Engineer: The target is a bacterial plasmid stabilization system protein: MSHMFALRFAKSAAKGLARMPQGTARRMLGELKTIAADPAAYRGDWKPLQGSPFWRLRVGDWRAICEVQRGELVLLVVKVAPRGDVYK

The starting nanobody, numbered sequentially along its chain, is: EVQLVESGGGLVQPGGSLTLSCAASGFIFNYVIMAWYRQAPGKKRELVAGVLSSGDTFYMDSVKGRFTISRDNAKNSVYLQMNSLRAEDTAVYYCAAIVEISYPDFNRYWGQGTLVTVSS

Here is the predicted structure of the unmutated complex.
């Protein structure tokens, strides 16, 4: 049975989305909503970051760092940044 | 239909203050990020500040400490308090709504802008 997650943004992620070119932001948000609808079924560039509770979504030159909060059914987008800056 | 109407721009002296307002309508969404952008002559439009539906705010470094964004949900309005204004703050200021309407759509809606001129 698939679980639907509520998509939420930390302020650093919202800042990243506001800085992105509109087309890239639209693609990123669409993928995030697809993940939130059923994370286990998602087949894009989405993978866990070893040694942490975080996952990474890649869209073009941009990355979203997310925490899957299974108890709360929340997909929290923590950071959105270009690939060179996302792990800083 | 989402409509954004900015007001409060004008001519102000360096070191002065100005409050911009943005009246938003057409929102039937569960989640909205409101932001202010600005565009100086010959330059690209740049982010200034934003506020999430949670109330959390963010600022670009160039305005941090001088500008304050706020939101009044009852009036569906967003404000930008600008203090300690400098000549480099001269620009057309745009209110923007970054809205999640429905999957997969993500739109950034703009107002018509309000001109702020900082000149002695």
């Amino acid at each position: 049975m698939s679980h639907m997650f509520a998509l939420r943004f930390a302020k650093s992620a919202a800042k990243g989305l506001a800085r992105m070119p509109q087309g890239t932001a639209r693609r990123m948000l669409g993928e995030l909503k697809t993940i939130a609808a059923d994370p286990a079924a998602y087949r894009g560039d989405w993978k866990p970051l070893q040694g942490s509770p975080f996952w990474r979504l890649r869209v073009g030159d941009w990355r979203a760092i997310c925490e899957v909060q299974r108890g709360e059914l929340v997909l929290l987008v923590v950071k959105v940044a270009p690939r060179g800056d996302v792990y800083k | 239909e989402v409509q954004l109407v900015e007001s409060g721009g004008g001519l102000v002296q360096p070191g002065g203050s100005l409050t911009l307002s943005c009246a938003a309508s057409g929102f039937i969404f569960n989640y909205v990020i409101m932001a202010w952008y600005r565009q100086a002559p010959g330059k690209k439009r740049e982010l200034v500040a934003g506020v999430l539906s949670s109330g959390d705010t963010f600022y670009m470094d160039s305005v941090k400490g001088r500008f304050t964004i706020s939101r009044d949900n009852a009036k569906n309005s967003v404000y930008l308090q600008m203090n300690s204004l400098r000549a480099e703050d001269t620009a057309v200021y745009y209110c923007a709504a970054i809205v999640e309407i429905s999957y997969p759509d993500f739109n950034r809606y703009w107002g018509q802008g309000t001109l702020v001129t900082v000149s002695s």

Analyst: The structures and binding effects here are plausible, but all are computed rather than measured.

Engineer: The first step makes Thr57→Phe, Phe58→Leu, Glu100→Thr and Asn107→Asp in the binder. What happens?

Analyst: Phe58 rests against target Ala14, Lys15 and Ala18, while the other three only graze the target. The variant ranks lower than the start and is dropped. It has no reliable pose, so contacts cannot explain why.

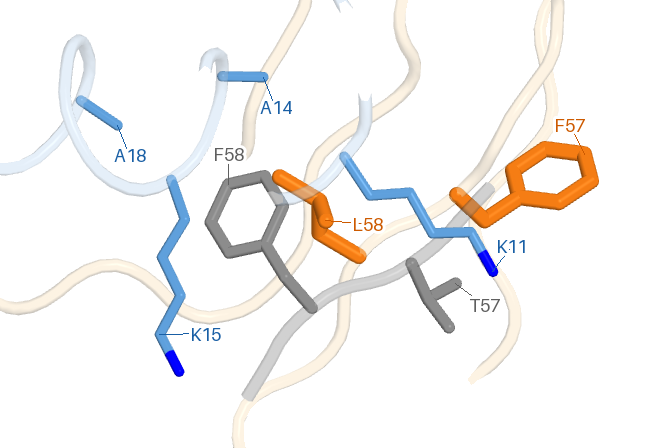
Phe58→Leu and Thr57→Phe near target Lys11, Ala14, Lys15 and Ala18, with old side chains gray, new ones orange and target residues blue. In every panel, a dashed line is a polar contact in that particular model; the description keeps to bonds found in a majority of the models.

Engineer: What about Thr57→Trp alone?

Analyst: Thr57, in CDR2, just brushes target Lys11. The mutation is strongly favored by the calculation and gives the best design so far. Tryptophan also only brushes Lys11, so the effect may be indirect. Binder Tyr37, Leu47 and Tyr103 gain packing against target Ala18, Arg19 and Ala37 respectively, while Leu52 loses target Lys11, and Phe58 and Ile98 lose target Ala18.

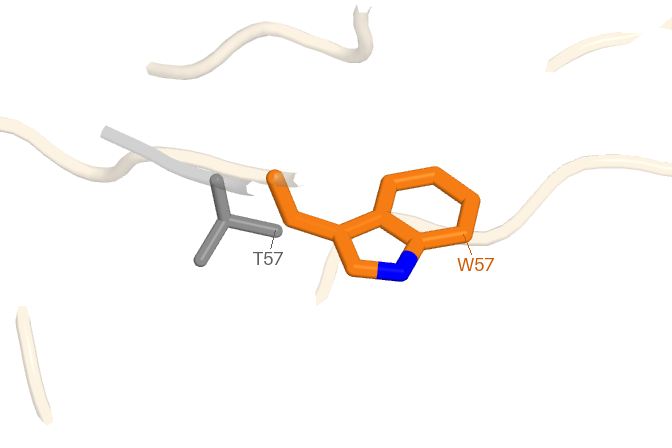
Thr57→Trp, with no target residue near enough to draw.

Engineer: And Ile33→Glu, Asp56→Asn, Phe58→Gly and Pro104→Glu?

Analyst: Ile33 in CDR1 and Phe58 in CDR2 share target Ala14, Asp56 meets target Lys11, and Pro104 meets target Lys33. This set ranks far lower. No dependable pose emerges, though removing nonpolar cover from the alanine could contribute.

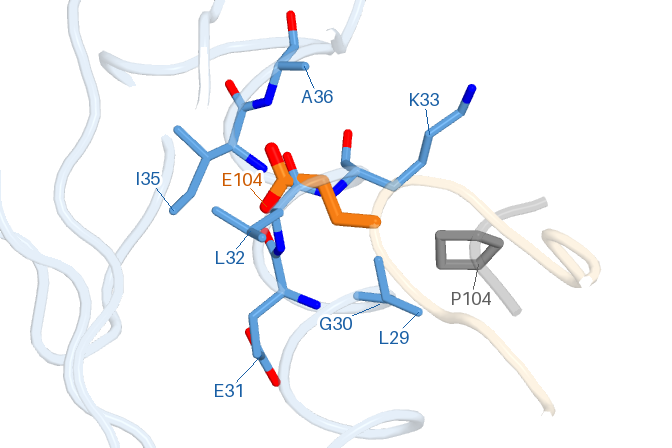
Pro104→Glu overlaid on the earlier pose, near target Gly30 and Lys33.

Engineer: How do Tyr103→Phe and Asn107→Tyr fare in CDR3?

Analyst: Tyr103 lies against target Lys33 and Ala37, and Asn107 hydrogen-bonds to target Gln22. The pair is predicted to strengthen binding and is kept alongside Trp57. Phe103 holds the same contacts without the hydroxyl. Tyr107 packs against target Gln22 and Arg26, while the hydrogen bonds to Gln22 from binder positions 107 and 110 disappear. Added packing may outweigh those bonds, but neither mutation is isolated.

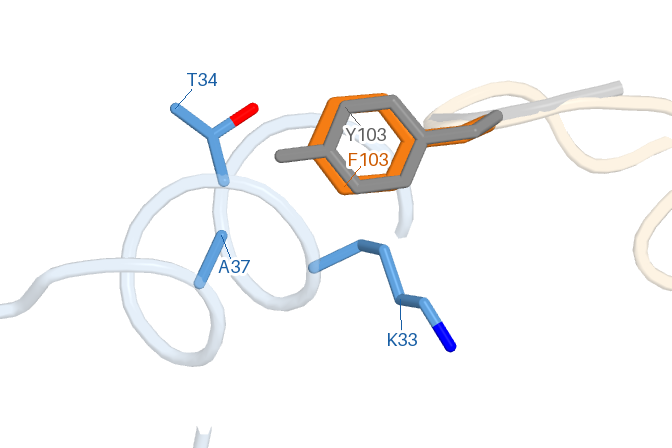
Tyr103→Phe beside target Lys33, Thr34 and Ala37.

Engineer: What follows from Trp57→Thr, Phe103→Pro, Tyr107→Asn and Arg108→Asn?

Analyst: The first three have the contacts just described. Arg108 hydrogen-bonds to the backbone of target Met20, and meets target Gln22 through packing and a backbone hydrogen bond. The combination is computed to be highly unfavorable. Its placement is uncertain, leaving the cause unresolved.

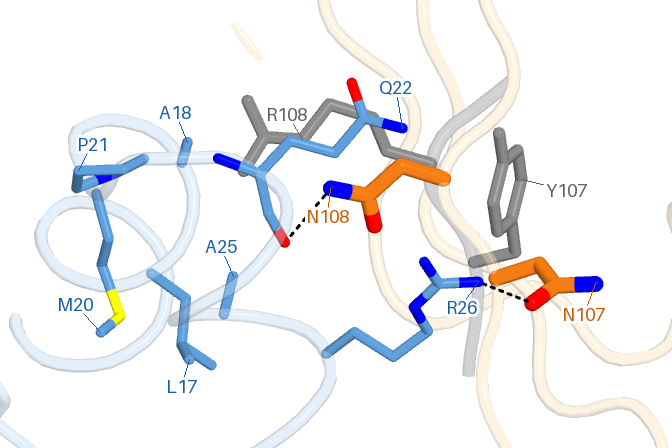
Arg108→Asn and Tyr107→Asn near target Met20, Gln22 and Arg26.

Engineer: Suppose CDR3 takes Ile98→Val, Phe103→Val, Asp105→Tyr and Phe106→Ile.

Analyst: Ile98 skims target Leu17 and Leu29, Asp105 forms a salt bridge with target Arg26, and the two phenylalanines together cover target Leu29, Lys33 and Ala37. The calculation strongly disfavors this variant and finds no trustworthy pose. Smaller, branched side chains may cover that helix less well than rings.

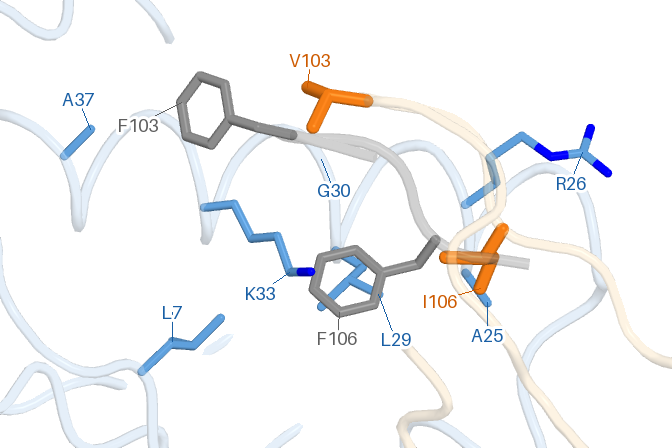
Phe106→Ile and Phe103→Val near target Arg26, Leu29, Lys33 and Ala37.

Engineer: What about Phe103→Tyr with Arg108→Asp?

Analyst: Phe103 contacts target Lys33 and Ala37, and Arg108 engages target Met20 and Gln22. The pair ranks much lower, without a settled pose. Tyrosine at 103 fits earlier complexes, so suspicion falls on the charge reversal at 108, though only by inference.

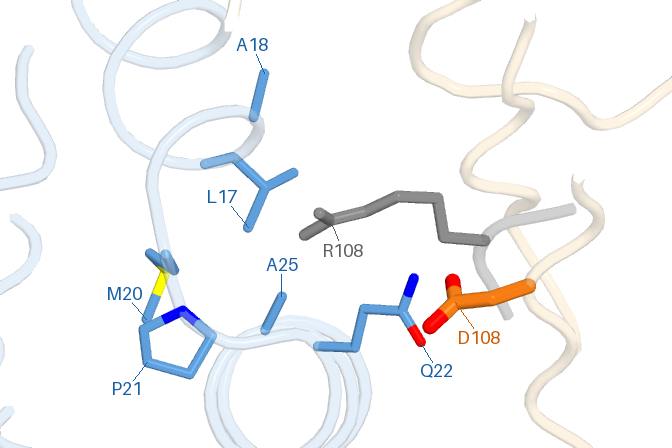
Arg108→Asp beside target Leu17, Met20 and Gln22.

Engineer: And Ile33→Gly, Glu100→Tyr, Phe103→Arg and Arg108→Asn?

Analyst: Ile33 touches target Ala14, Glu100 forms a salt bridge with target Lys33, Phe103 lies against that lysine, and Arg108 bonds to target Met20. The set is predicted to weaken binding greatly. The geometry is unresolved, but removing an acid and adding arginine near a lysine could be costly.

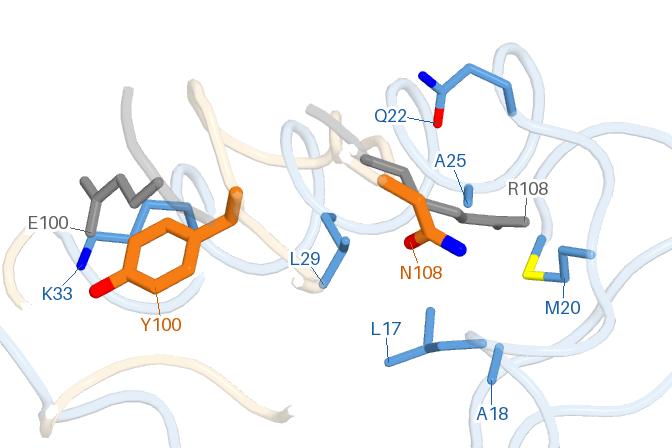
Arg108→Asn and Glu100→Tyr overlaid on the earlier pose, near target Met20, Gln22 and Lys33.

Engineer: What does Trp57→Thr do by itself?

Analyst: Trp57 has only a glancing contact with target Lys11. The reversion ranks far lower, so tryptophan stays. Threonine grazes the same lysine, but binder Val32 and Leu52 lose target Phe9 and Leu47 loses target Arg19, while Phe58 and Ile98 regain target Ala18. In this background, position 57 seems to influence how the whole binder sits.

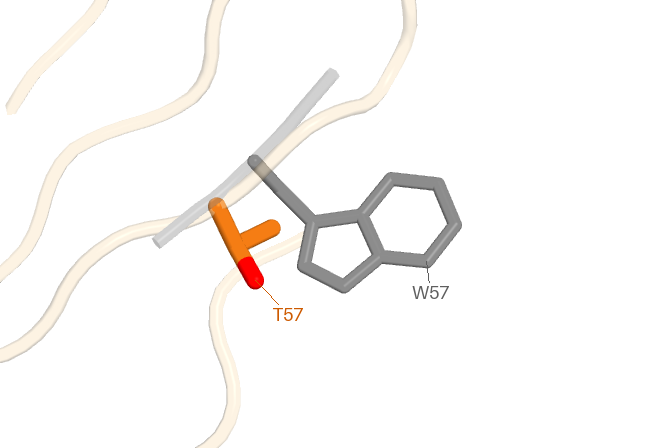
Trp57→Thr, with no target residue within drawing range.

Engineer: How about Ile33→Leu, Leu52→Ile, Phe58→Asn and Arg108→Gly?

Analyst: The first three surround target Ala14, with Leu52 also reaching target Phe9, and Arg108 holds target Met20 and Gln22. This step is heavily disfavored by the calculation. With two patches altered and no credible pose, no single mutation can be blamed.

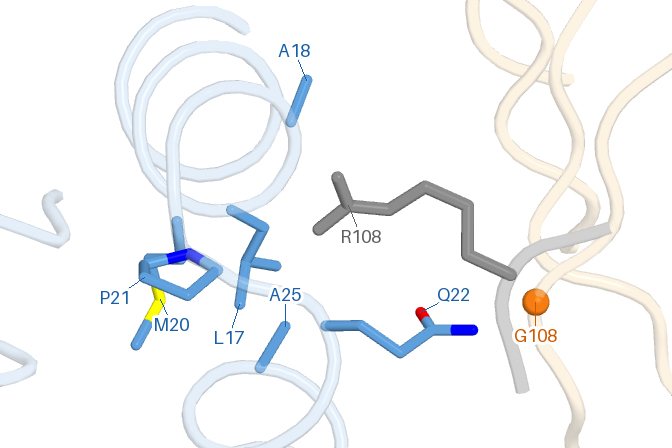
Arg108→Gly overlaid on the earlier pose, near target Met20 and Gln22.

Engineer: And Asp56→Phe, Phe58→Arg, Pro104→Leu and Tyr107→Lys?

Analyst: Their partners include target Lys11, Lys15, Lys33 and Arg26, respectively. The variant ranks much lower and cannot be placed reliably. Adding positive charge opposite these basic residues is one possible reason.

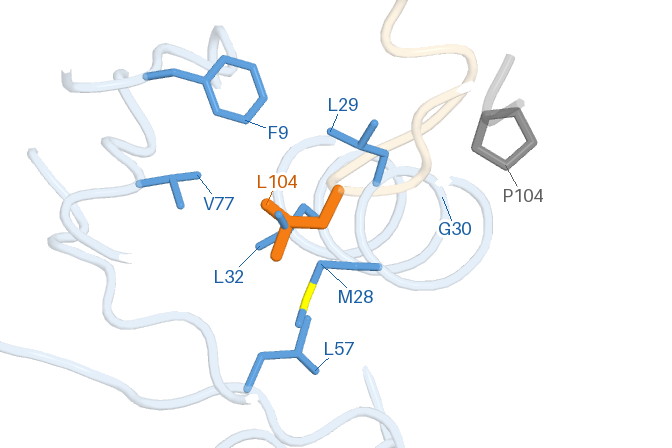
Pro104→Leu overlaid on the earlier pose, near target Leu29, Gly30 and Leu32.

Engineer: What happens with only Arg108→Asn?

Analyst: Arg108 reaches the backbone of target Met20 and lies along target Gln22. Replacing it is computed to be very unfavorable. Asparagine scarcely reaches Gln22, binder Glu100 loses its packing against target Lys33, and binder Asp105 loses its salt bridge to target Arg26. In this version of the loop, the shorter side chain apparently finds no substitute contacts.

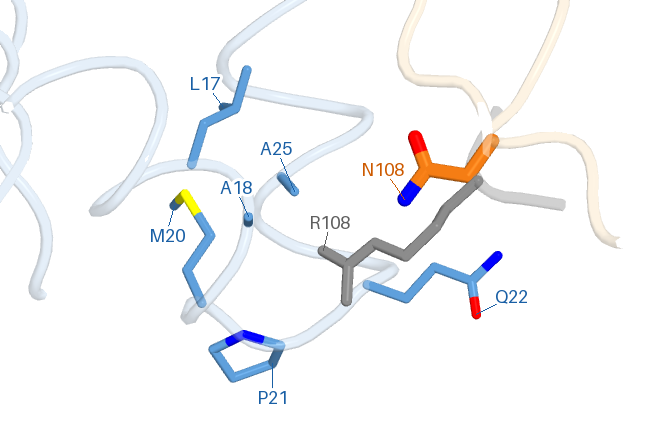
Arg108→Asn beside target Met20, Pro21 and Gln22.

Engineer: What about Phe58→Tyr and Pro104→Trp?

Analyst: Phe58 sits against target Ala14 and Lys15, and Pro104 against target Lys33. Together the mutations are predicted to weaken binding sharply. No firm pose shows whether the hydroxyl, the bulk or the loss of proline's rigidity matters.

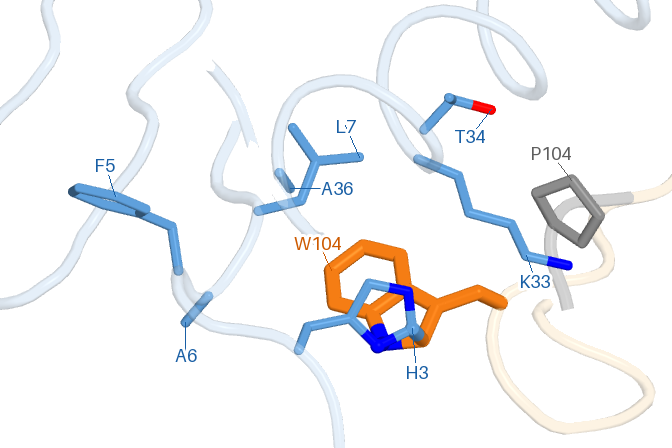
Pro104→Trp near target Phe5, Leu7 and Lys33.

Engineer: And Phe29→Ser, Trp57→Thr, Asp105→Lys and Arg108→Asn?

Analyst: Binder Phe29 has no steady target contact, Trp57 brushes target Lys11, Asp105 pairs with target Arg26, and Arg108 bonds to target Met20 and Gln22. The combination ranks higher, and all four enter the best design so far.

Asn108 now packs against target Gln22 and Arg26 and hydrogen-bonds to the latter. Ser29 and Lys105 make no lasting contact, and Thr57 still only brushes the lysine. Binder Phe58 gains target Ala18, and Met60 gains target Arg19. Phe106 trades its backbone hydrogen bond to target Arg26 for packing, and Pro104 leaves target Lys33.

Two of these mutations are strongly disfavored alone, so context matters. Perhaps removing Asp105 frees the target arginine for Asn108, but nothing isolates that effect.

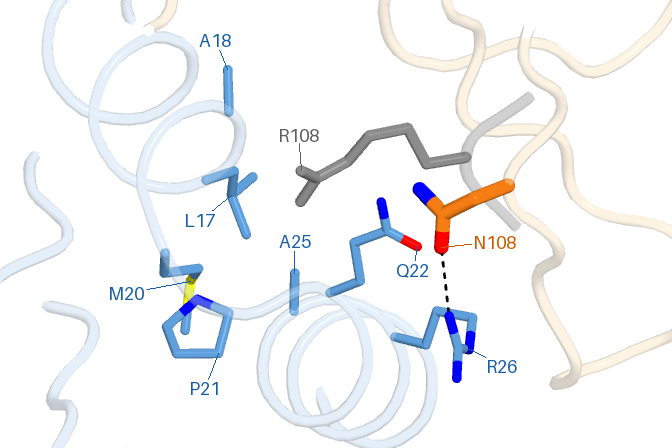
Arg108→Asn near target Met20, Gln22 and Arg26.

Engineer: From there, what do Phe58→Leu and Glu100→Gln do?

Analyst: Phe58 covers target Ala14, Lys15 and Ala18, and Glu100 pairs with target Lys33. The calculation strongly disfavors the change, giving no dependable pose. Losing the ring, the salt bridge or both could be responsible.

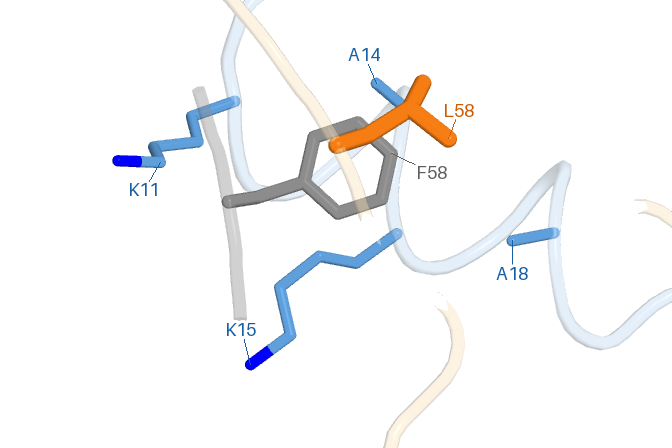
Phe58→Leu beside target Ala14, Lys15 and Ala18.

Engineer: How about Tyr59→Leu with Phe106→Ile?

Analyst: Tyr59 makes a backbone hydrogen bond to target Lys15, while Phe106 spans target Arg26, Leu29, Gly30 and Lys33. The pair ranks far lower, and its pose is uncertain. Isoleucine may be unable to replace such a broad aromatic contact.

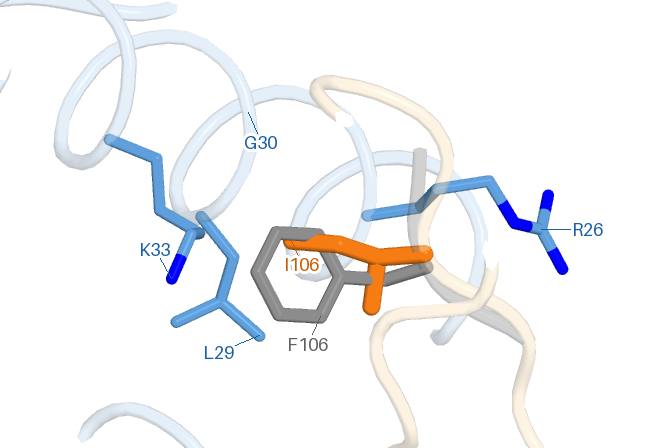
Phe106→Ile beside target Arg26, Leu29, Gly30 and Lys33.

Engineer: And Tyr59→Asp alone?

Analyst: Tyr59 bonds to target Lys15 through its backbone. The variant ranks about the same and is not adopted. Asp59 only grazes that lysine and Phe58 loses target Ala18, but Val32 gains target Leu29 and Thr57 gains a backbone hydrogen bond to target Lys11. These shifts may cancel out.

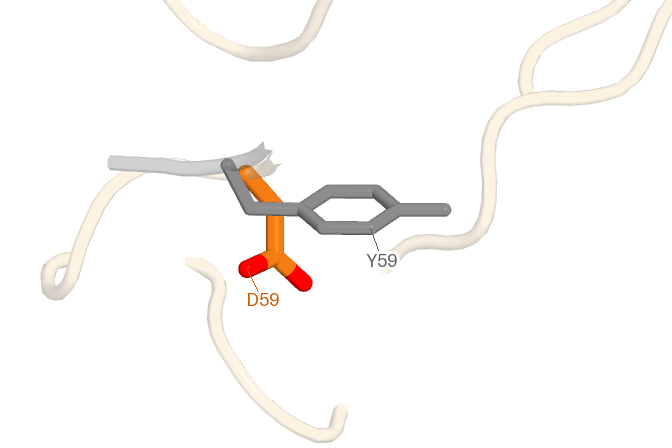
Tyr59→Asp, with no target residue close enough to show.

Engineer: What does Ile33→Ala do?

Analyst: Ile33 rests on target Ala14. Trimming it is computed to be highly unfavorable, and no reliable pose remains. Reaching such a small target side chain probably takes more nonpolar bulk than alanine offers.

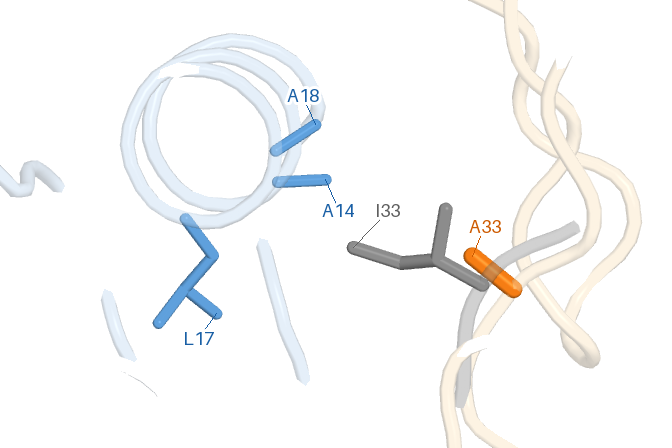
Ile33→Ala overlaid on the earlier pose, near target Ala14, Leu17 and Ala18.

Engineer: Which design is best overall?

Analyst: The one carrying Phe29→Ser, Tyr103→Phe, Asp105→Lys, Asn107→Tyr and Arg108→Asn, with threonine restored at 57. It ranks far higher than the start, with a confidently predicted interface: EVQLVESGGGLVQPGGSLTLSCAASGFISNYVIMAWYRQAPGKKRELVAGVLSSGDTFYMDSVKGRFTISRDNAKNSVYLQMNSLRAEDTAVYYCAAIVEISFPKFYNYWGQGTLVTVSS

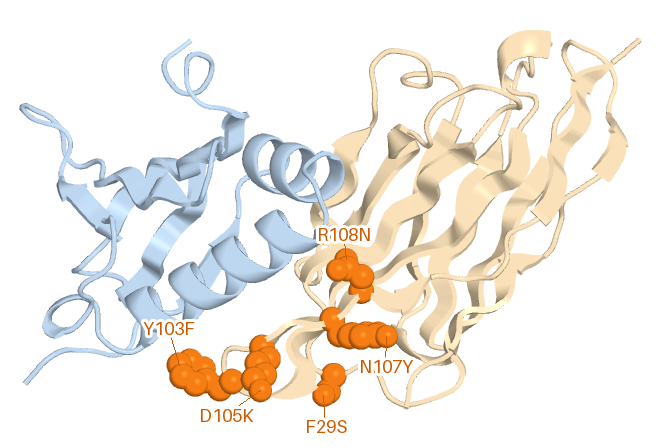
The whole final complex, with the target pale blue, the binder pale orange and side chains that differ from the start as orange spheres.

Engineer: So what does this target want from a binder?

Analyst: The predictions favor nonpolar cover over two helical patches. Around target Ala14 and Ala18, with neighboring Phe9, that comes from binder Val32, Ile33, Leu47, Leu52 and Phe58, while Tyr37 hydrogen-bonds to the target backbone. From target Arg26 to Ala37, they favor aromatic rings at binder 103 and 106, with an acid at 100 to pair with target Lys33. Binder 108 suits a hydrogen-bonding side chain: arginine in the earlier designs, or asparagine alongside its companion mutations.

The calculation disfavors shrinking Ile33, and also every set that replaces Phe58, Glu100, Pro104 or Phe106 or removes the ring at 103, although those changes never appear alone. It also argues against judging positions 57 and 108 in isolation, since their preferred side chains depend on the rest of the binder.